The target is a STAS/SEC14 domain-containing protein from Hymenobacteraceae.

Target sequence: MHIDLQPQLVHQDEFLKIEVDKNIKYIYIEWFTGPSAEDFRKSFFLAASIALEQKAEYWFSDARAIPFLDFADQNWVLREMTPKLLESPLKKYARLSTKESIGLLDIHRIYSSLSSQQAIAFRTKFETFTSREAALEWLFLDFEQDQSSNTQ

Starting minibinder sequence: MSKKEKKKKEIEELAEEIIELQEALDNIYIKIKRIRELAREALPEDKKESKKKLIKKYKKAVKQAKKAYHKLKKLKKKVEDLSEEIEEEELE

Folding the sequences together gives this model.
Amino acid sequence: MHIDLQPQLVHQDEFLKIEVDKNIKYIYIEWFTGPSAEDFRKSFFLAASIALEQKAEYWFSDARAIPFLDFADQNWVLREMTPKLLESPLKKYARLSTKESIGLLDIHRIYSSLSSQQAIAFRTKFETFTSREAALEWLFLDFEQDQSSNTQ
Amino acid sequence: MSKKEKKKKEIEELAEEIIELQEALDNIYIKIKRIRELAREALPEDKKESKKKLIKKYKKAVKQAKKAYHKLKKLKKKVEDLSEEIEEEELE
């Protein structure tokens, strides 16, 4: 079945917009620029807080504007996301990145560390994409009929 | 070239391979989407044989995606291992 997303804007500033589809339990973040470390952390915290409050199950982040995250920011994201993911119904997290950003592997370190925690890995899958269309297809594949849904 | 420099160069080569494999995986997901859309357009009552072929193509594309994903995870693991080795050498 095709998913008809009807996201509604819930926040916009100079750094990002945040949209939510409450029926699908979907949150979308689009970054407009690569902010300073302080502004990145404030904006990411806001997005994560909204996602938890909305009980989002599907998160798509267009982060092509975000530059390489240094080690301090990577660790901060890990500390911020870990407790929220343990309380969250989040099933899938898709990030849209540039090809250059994927090759820097900063995001892979974050996802590998989150997925090393059994409680998170059992519930939540994290993936990076270079295509919006591919990300959206992956994000909702389990929603309709995937291999694991059919085998249960 | 030092051991550390060789490992950093290997990471760069792996990063290029990872990018190419990610793009291939992205294209497989797009293919899965197109097969699903075609299956929706092919109403069951009119085209029973076409639906069977589309289901078969869907399963094949999902299998391709799983293989590409597994390979991608292996490459990323190699980068993690090399990065840890470099960090250990820097700590002396």

All structures and binding outcomes described here come from computational prediction, and none has been measured.

The first step is Lys76Tyr, in the binder's second helix, and the design is predicted to bind better. Lysine rests against the target's His108, while tyrosine keeps that contact and also reaches Leu105. An aromatic ring probably suits this pair of histidine and leucine better than a flexible, charged chain does. Elsewhere, the binder's Ile19 meets target Ile102, and its Arg40 hydrogen-bonds to target His2. This design becomes the baseline.

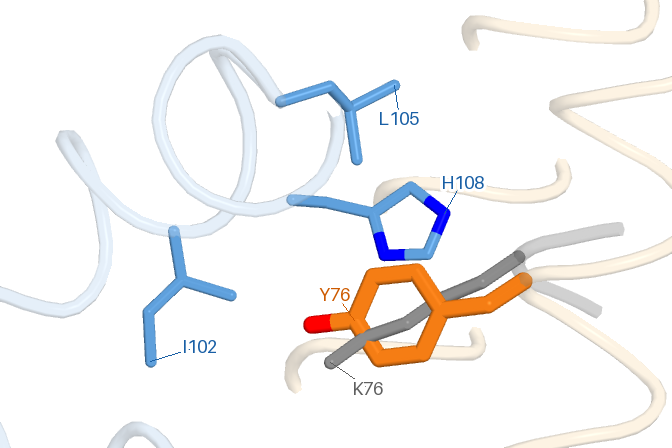
Lys76Tyr beside target Ile102, Leu105 and His108, with the old side chain in gray, the new one in orange and target residues in blue. In every panel, a dashed line is a polar contact in that particular model; the discussion ignores those that don't recur across predictions.

With Lys77Asp, at the next position along, the modelled interaction gets much weaker. Lys77 has no lasting contact with the target, yet the edited binder cannot be placed with confidence. The contacts do not explain this result, and the lysine stays.

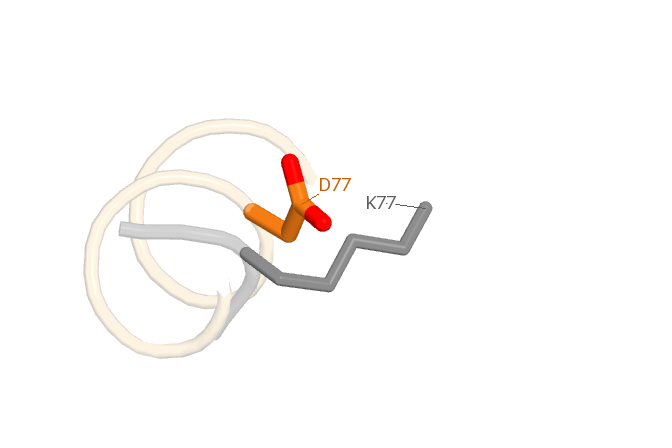
Lys77Asp, with no target residue near enough to be drawn.

The third step pairs Ile30Glu in the first helix with Glu80Phe in the second, and is predicted to bind far worse. In the baseline, Ile30 lies against target Glu133 and Ala134, and Glu80 hydrogen-bonds to target His108 and Ser112. The edits bring an acid toward an acid and remove a hydrogen-bonding group, but no reliable binding arrangement emerges to show which matters. Neither is kept.

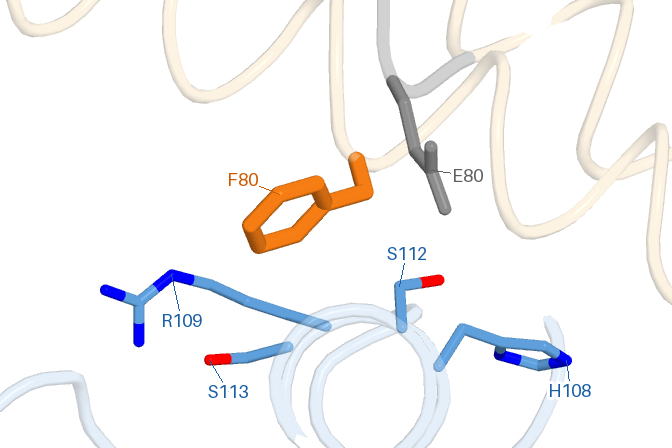
Glu80Phe, shown with target His108, Arg109, Ser112 and Ser113.

Combining Lys73Arg with Lys77Asp, both in the second helix, makes the modelled interaction weaker. Position 73 trades a salt bridge with target Glu127 for a hydrogen bond to Ser115, while position 77 makes no consistent contact as either residue. The binder's Arg40 and Glu80 also lose their hydrogen bonds to target His2 and Ser112, respectively. The cost cannot be assigned to one edit, and the baseline stands.

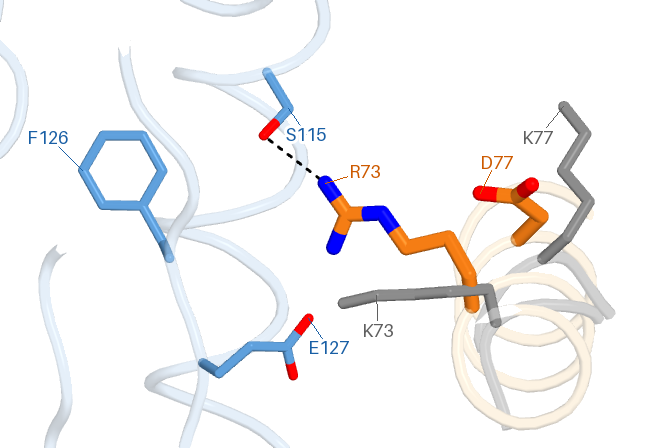
Lys73Arg and Lys77Asp, shown with target Ser115, Phe126 and Glu127.

Next come Gln22His in the first helix and Tyr58Arg in the second, and the modelled interaction gets stronger. Histidine preserves the glutamine's contact with target Ile102 and its hydrogen bond to the backbone of Thr128, and adds packing against that strand residue. Tyr58 only grazes target Leu141, whereas arginine hydrogen-bonds to its backbone, forms a salt bridge with Glu144 and touches Gln145. A long, positive side chain plausibly complements this acidic stretch, though either edit could account for the gain. Both enter the baseline.

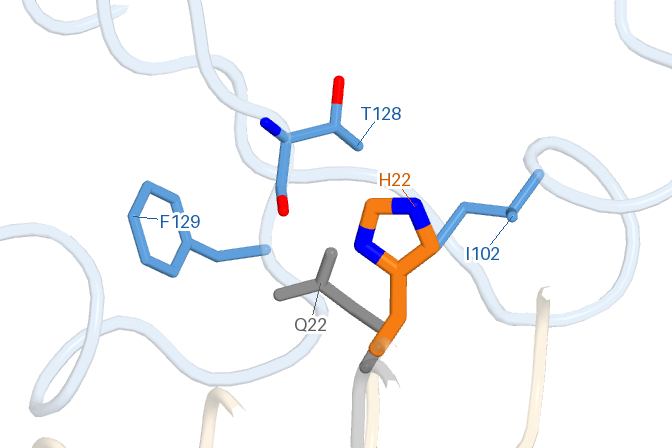
Gln22His beside target Ile102, Thr128 and Phe129.

A design with Ile19Thr and Ile30Val, both in the first helix, is predicted to bind worse. Ile19 spans target Lys99, Ile102 and Gly103, but the smaller, more polar threonine reaches only Lys99. Position 30 just brushes target Ser131, Glu133 and Ala134 with either side chain, and the binder's Arg36 loses its hold on target Glu144. Reduced nonpolar coverage at 19 is a plausible cause, although it is not tested alone. Both isoleucines remain.

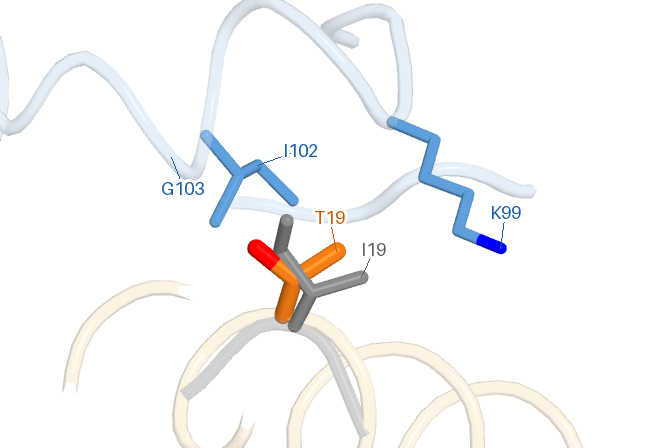
Ile19Thr beside target Lys99, Ile102 and Gly103.

Ala15Ile and Tyr29Trp, also in the first helix, give a design that is predicted to bind better. Isoleucine extends the alanine's contact with target Gly103 to Leu105. Tryptophan keeps the tyrosine's contacts with target Ala134, Glu137 and Trp138, and exchanges Phe129 for Leu141. The larger side chains probably bury more nonpolar surface, even though the binder's Ile19 slips away from target Ile102 and Gly103. The pair is carried forward as the new baseline.

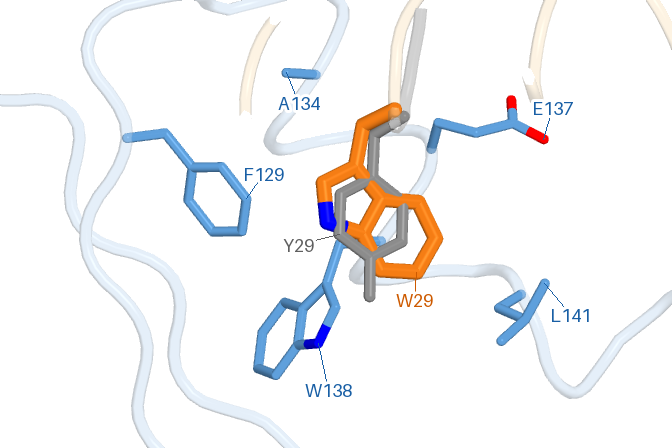
Tyr29Trp among target Phe129, Ala134, Glu137, Trp138 and Leu141.

Predicted binding is about the same after Ile32Val in the first helix and Ala68Ile in the second. Valine lies against target Glu137 as isoleucine does, and position 68 has no regular partner before or after. The binder's His22 and Trp29 stop packing against target Thr128 and Glu137, respectively, at no evident cost. Neither edit is adopted.

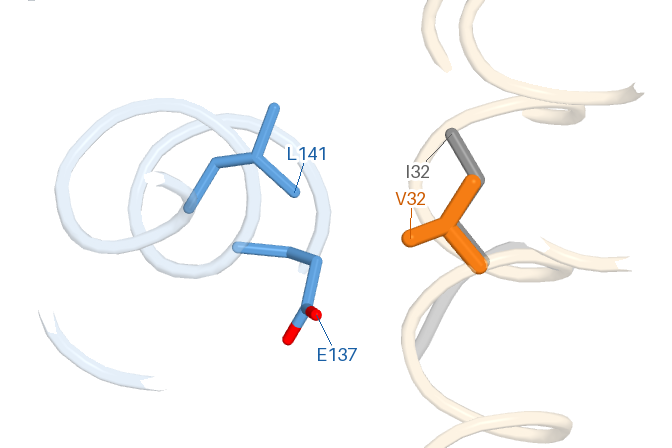
Ile32Val beside target Glu137 and Leu141.

Ile30Glu now appears alone, and the modelled interaction gets weaker. The glutamate gains a hydrogen bond to target Ser131, but puts a negative charge close to Glu133, where isoleucine simply packs. The binder's Lys33 loses its salt bridge to that same glutamate, and His22 comes away from target Thr128. Repulsion appears to outweigh the new bond, so Ile30 is retained.

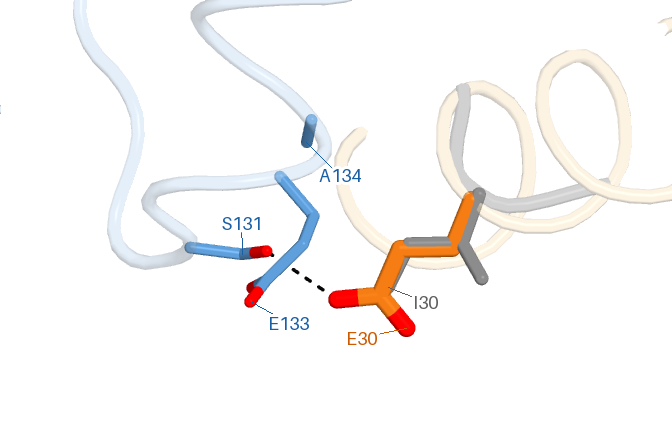
Ile30Glu beside target Ser131, Glu133 and Ala134.

The tenth step, Glu23Lys in the first helix with Glu80Asp in the second, leaves the modelled interaction essentially unchanged. Position 23 goes from a salt bridge with target Lys99 to a like charge beside it, while the shorter acid at 80 still hydrogen-bonds to target His108 and also packs against it. Unless the edits offset each other, the Lys99 bridge contributes little. The baseline is kept.

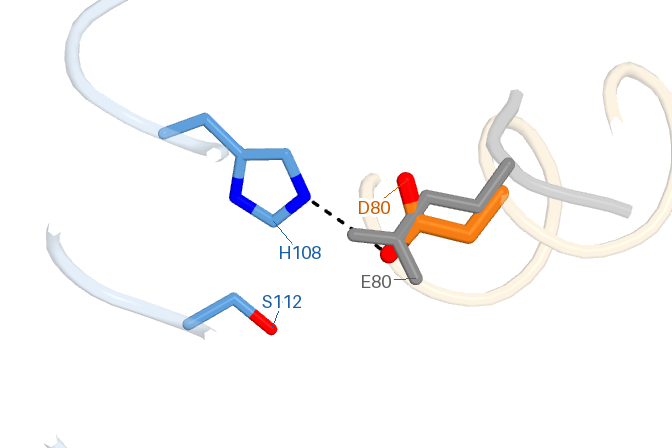
Glu80Asp beside target His108 and Ser112.

With His22Leu and Tyr76Val, the design is predicted to bind much worse. Leucine cannot hydrogen-bond to the backbone of target Thr128; it scarcely reaches that residue and loses Ile102. Valine still meets target His108 but falls short of Leu105, and the binder's Glu80 loses its bond to His108. Being hydrophobic is apparently not enough at one or both sites, and both rings stay.

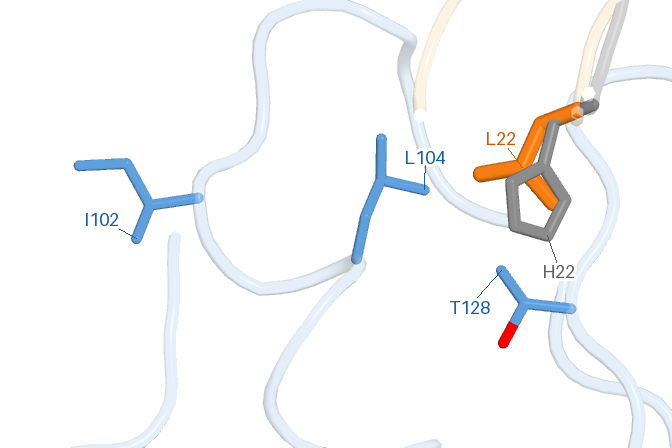
His22Leu, shown with target Ile102, Leu104 and Thr128.

Lys73Arg by itself makes no clear difference to predicted binding. On this baseline, neither side chain engages the target consistently. The binder's Ile19 regains target Gly103, while Arg58 loses its salt bridge with target Glu144. The result points toward Lys77Asp as the burden in the fourth step, although the baseline has since changed. Lys73 remains.

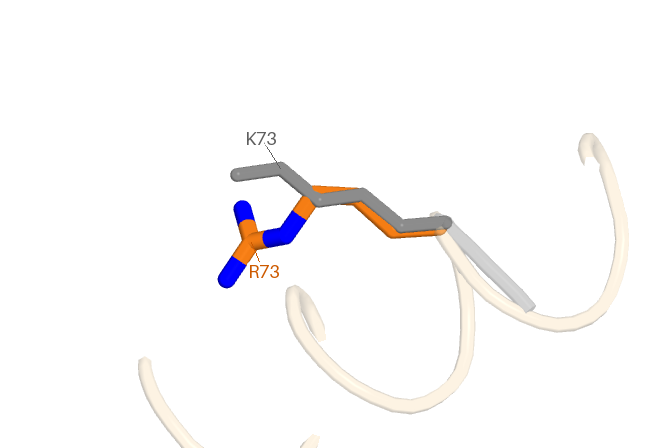
Lys73Arg, with no target residue close enough to appear.

When Asp26Asn and Lys33Asp are made together in the first helix, the modelled interaction becomes far weaker. Asparagine preserves the aspartate's hydrogen bonds to target Thr130 and to the backbone of Thr130 and Ser131. At 33, a salt bridge with target Glu133 gives way to a negative charge near both Glu133 and Glu137, and the binder's His22 again leaves target Thr128. The charge reversal is the likelier cause, but losing the charge at 26 may also count. Both edits are dropped.

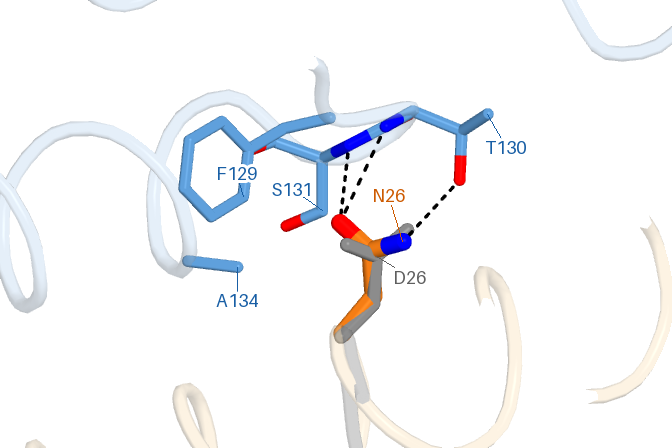
Asp26Asn beside target Phe129, Thr130, Ser131 and Ala134.

Leu54Tyr, in the second helix, is predicted to bind about as well as the baseline. Neither residue keeps contact with the target, so the added ring and hydroxyl have no partner there. The edit is not taken up.

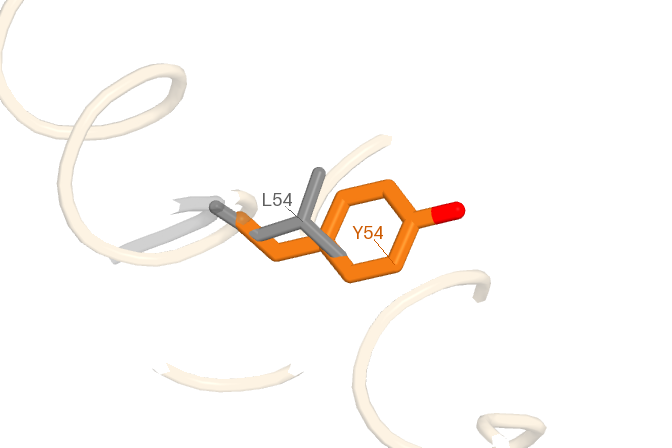
Leu54Tyr, with no target residue within drawing range.

After Glu80Phe alone, the modelled interaction holds roughly steady. The hydrogen bond to target His108 is replaced by ring packing against Leu105, His108 and Arg109. The binder's His22 gains a hydrogen bond to His108 and Ile18 meets Leu105, while Ile19 and Glu23 lose target Lys99. These exchanges seem to balance, which suggests that phenylalanine alone does not account for the third step, though that used an earlier baseline. Glu80 stays.

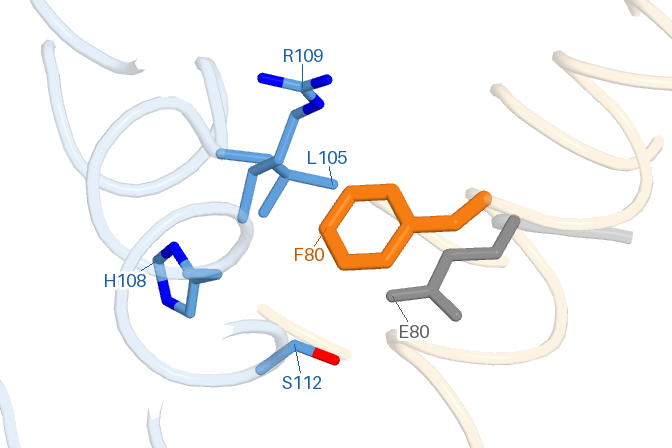
Glu80Phe beside target Leu105, His108, Arg109 and Ser112.

The pair Trp29Ala and Ile30His is predicted to bind far worse. Alanine touches target Glu133 and Ala134 but gives up the tryptophan's contacts with Glu137, Trp138 and Leu141. Histidine rests on target Glu133 much as isoleucine does. The binder shifts, and His22 and Asp26 lose their hydrogen bonds to the backbone of target Thr128 and Thr130, respectively. The large ring probably helps seat the helix, though its removal is not tested separately. The baseline is unchanged.

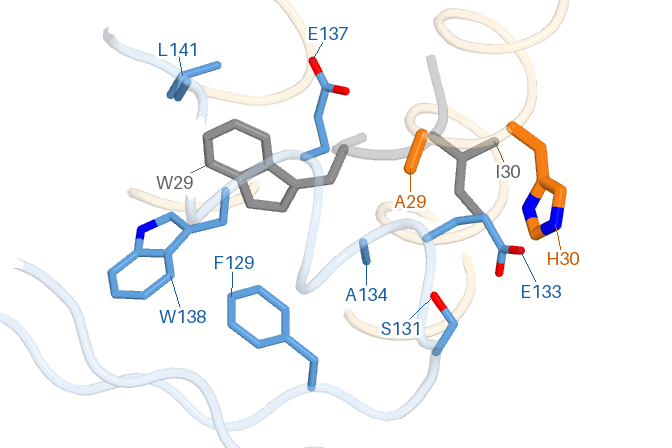
Trp29Ala and Ile30His, shown with target Phe129, Ser131, Glu133, Ala134, Glu137, Trp138 and Leu141.

Glu23Asp leaves predicted binding much as it is. The shorter acid still touches target Lys99 and forms the salt bridge, perhaps because the flexible lysine can adjust. Glu23 is retained.

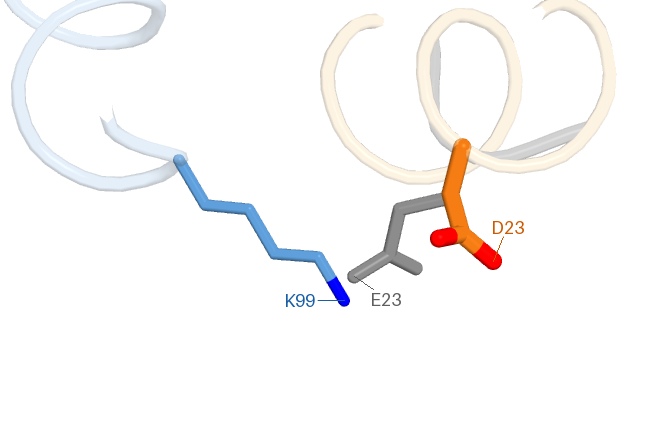
Glu23Asp beside target Lys99.

With Ile15Thr, the modelled interaction is about equally strong. Threonine keeps target Gly103 but loses Leu105, while the binder's Ile19 picks up Gly103 and Arg58 loses its bridge to target Glu144. This tolerance hints that Trp29 supplies more of the gain in the seventh step, without proving it. Ile15 stays.

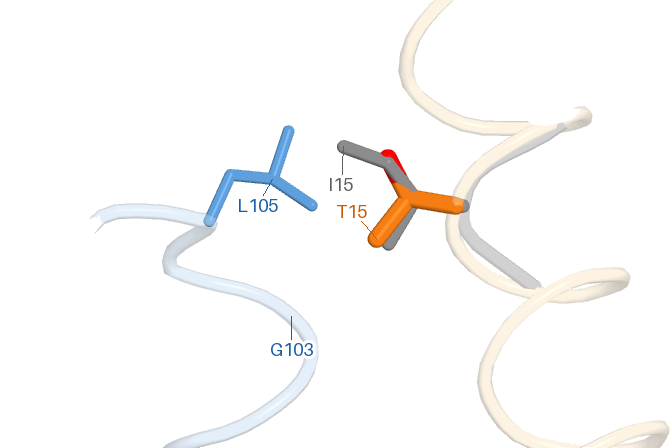
Ile15Thr beside target Gly103 and Leu105.

The best design overall is the baseline set in the seventh step, carrying Ala15Ile, Gln22His, Tyr29Trp, Tyr58Arg and Lys76Tyr. It is predicted to bind far better than the starting design, with a confidently modelled interface.

Final sequence: MSKKEKKKKEIEELIEEIIELHEALDNIWIKIKRIRELAREALPEDKKESKKKLIKKRKKAVKQAKKAYHKLKKLYKKVEDLSEEIEEEELE

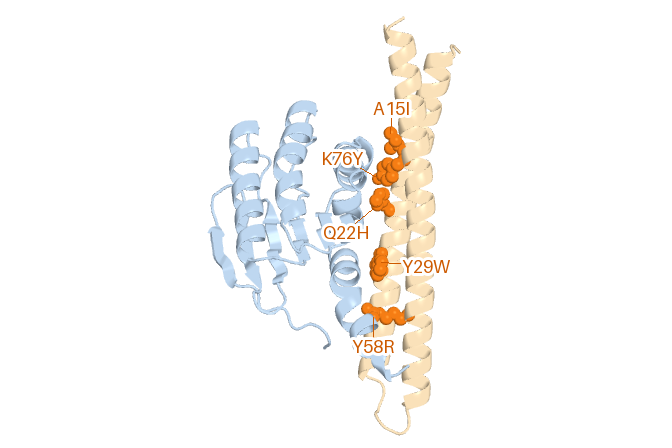
The whole final complex, with the target in pale blue, the binder in pale orange and side chains that differ from the start as orange spheres.

Against this target, the predictions favor aromatic side chains at two binder positions: tryptophan at 29, covering target Ala134, Trp138 and Leu141, and tyrosine at 76, covering target Leu105 and His108. Between these patches, they favor polar groups that meet the target's backbone, with histidine at 22 bonding to Thr128 and aspartate at 26 to Thr130 and Ser131. Several designs with weaker predicted binding lose the bond from His22. Toward the target's acidic Glu133, Glu137 and Glu144, the favored design presents positive charges from Lys33, Arg36 and Arg58, and it keeps isoleucine at 19 and 30. Apart from Tyr76 and Ile30, these preferences rest on paired edits or on contacts alone.

The predictions tolerate the substitutions tried at binder positions 15, 23, 32, 54, 68, 73 and 80, at least on the final baseline. They argue against acids at 30 or 33, small side chains at 29 or 76, leucine at 22, and, for reasons the contacts do not reveal, aspartate at 77.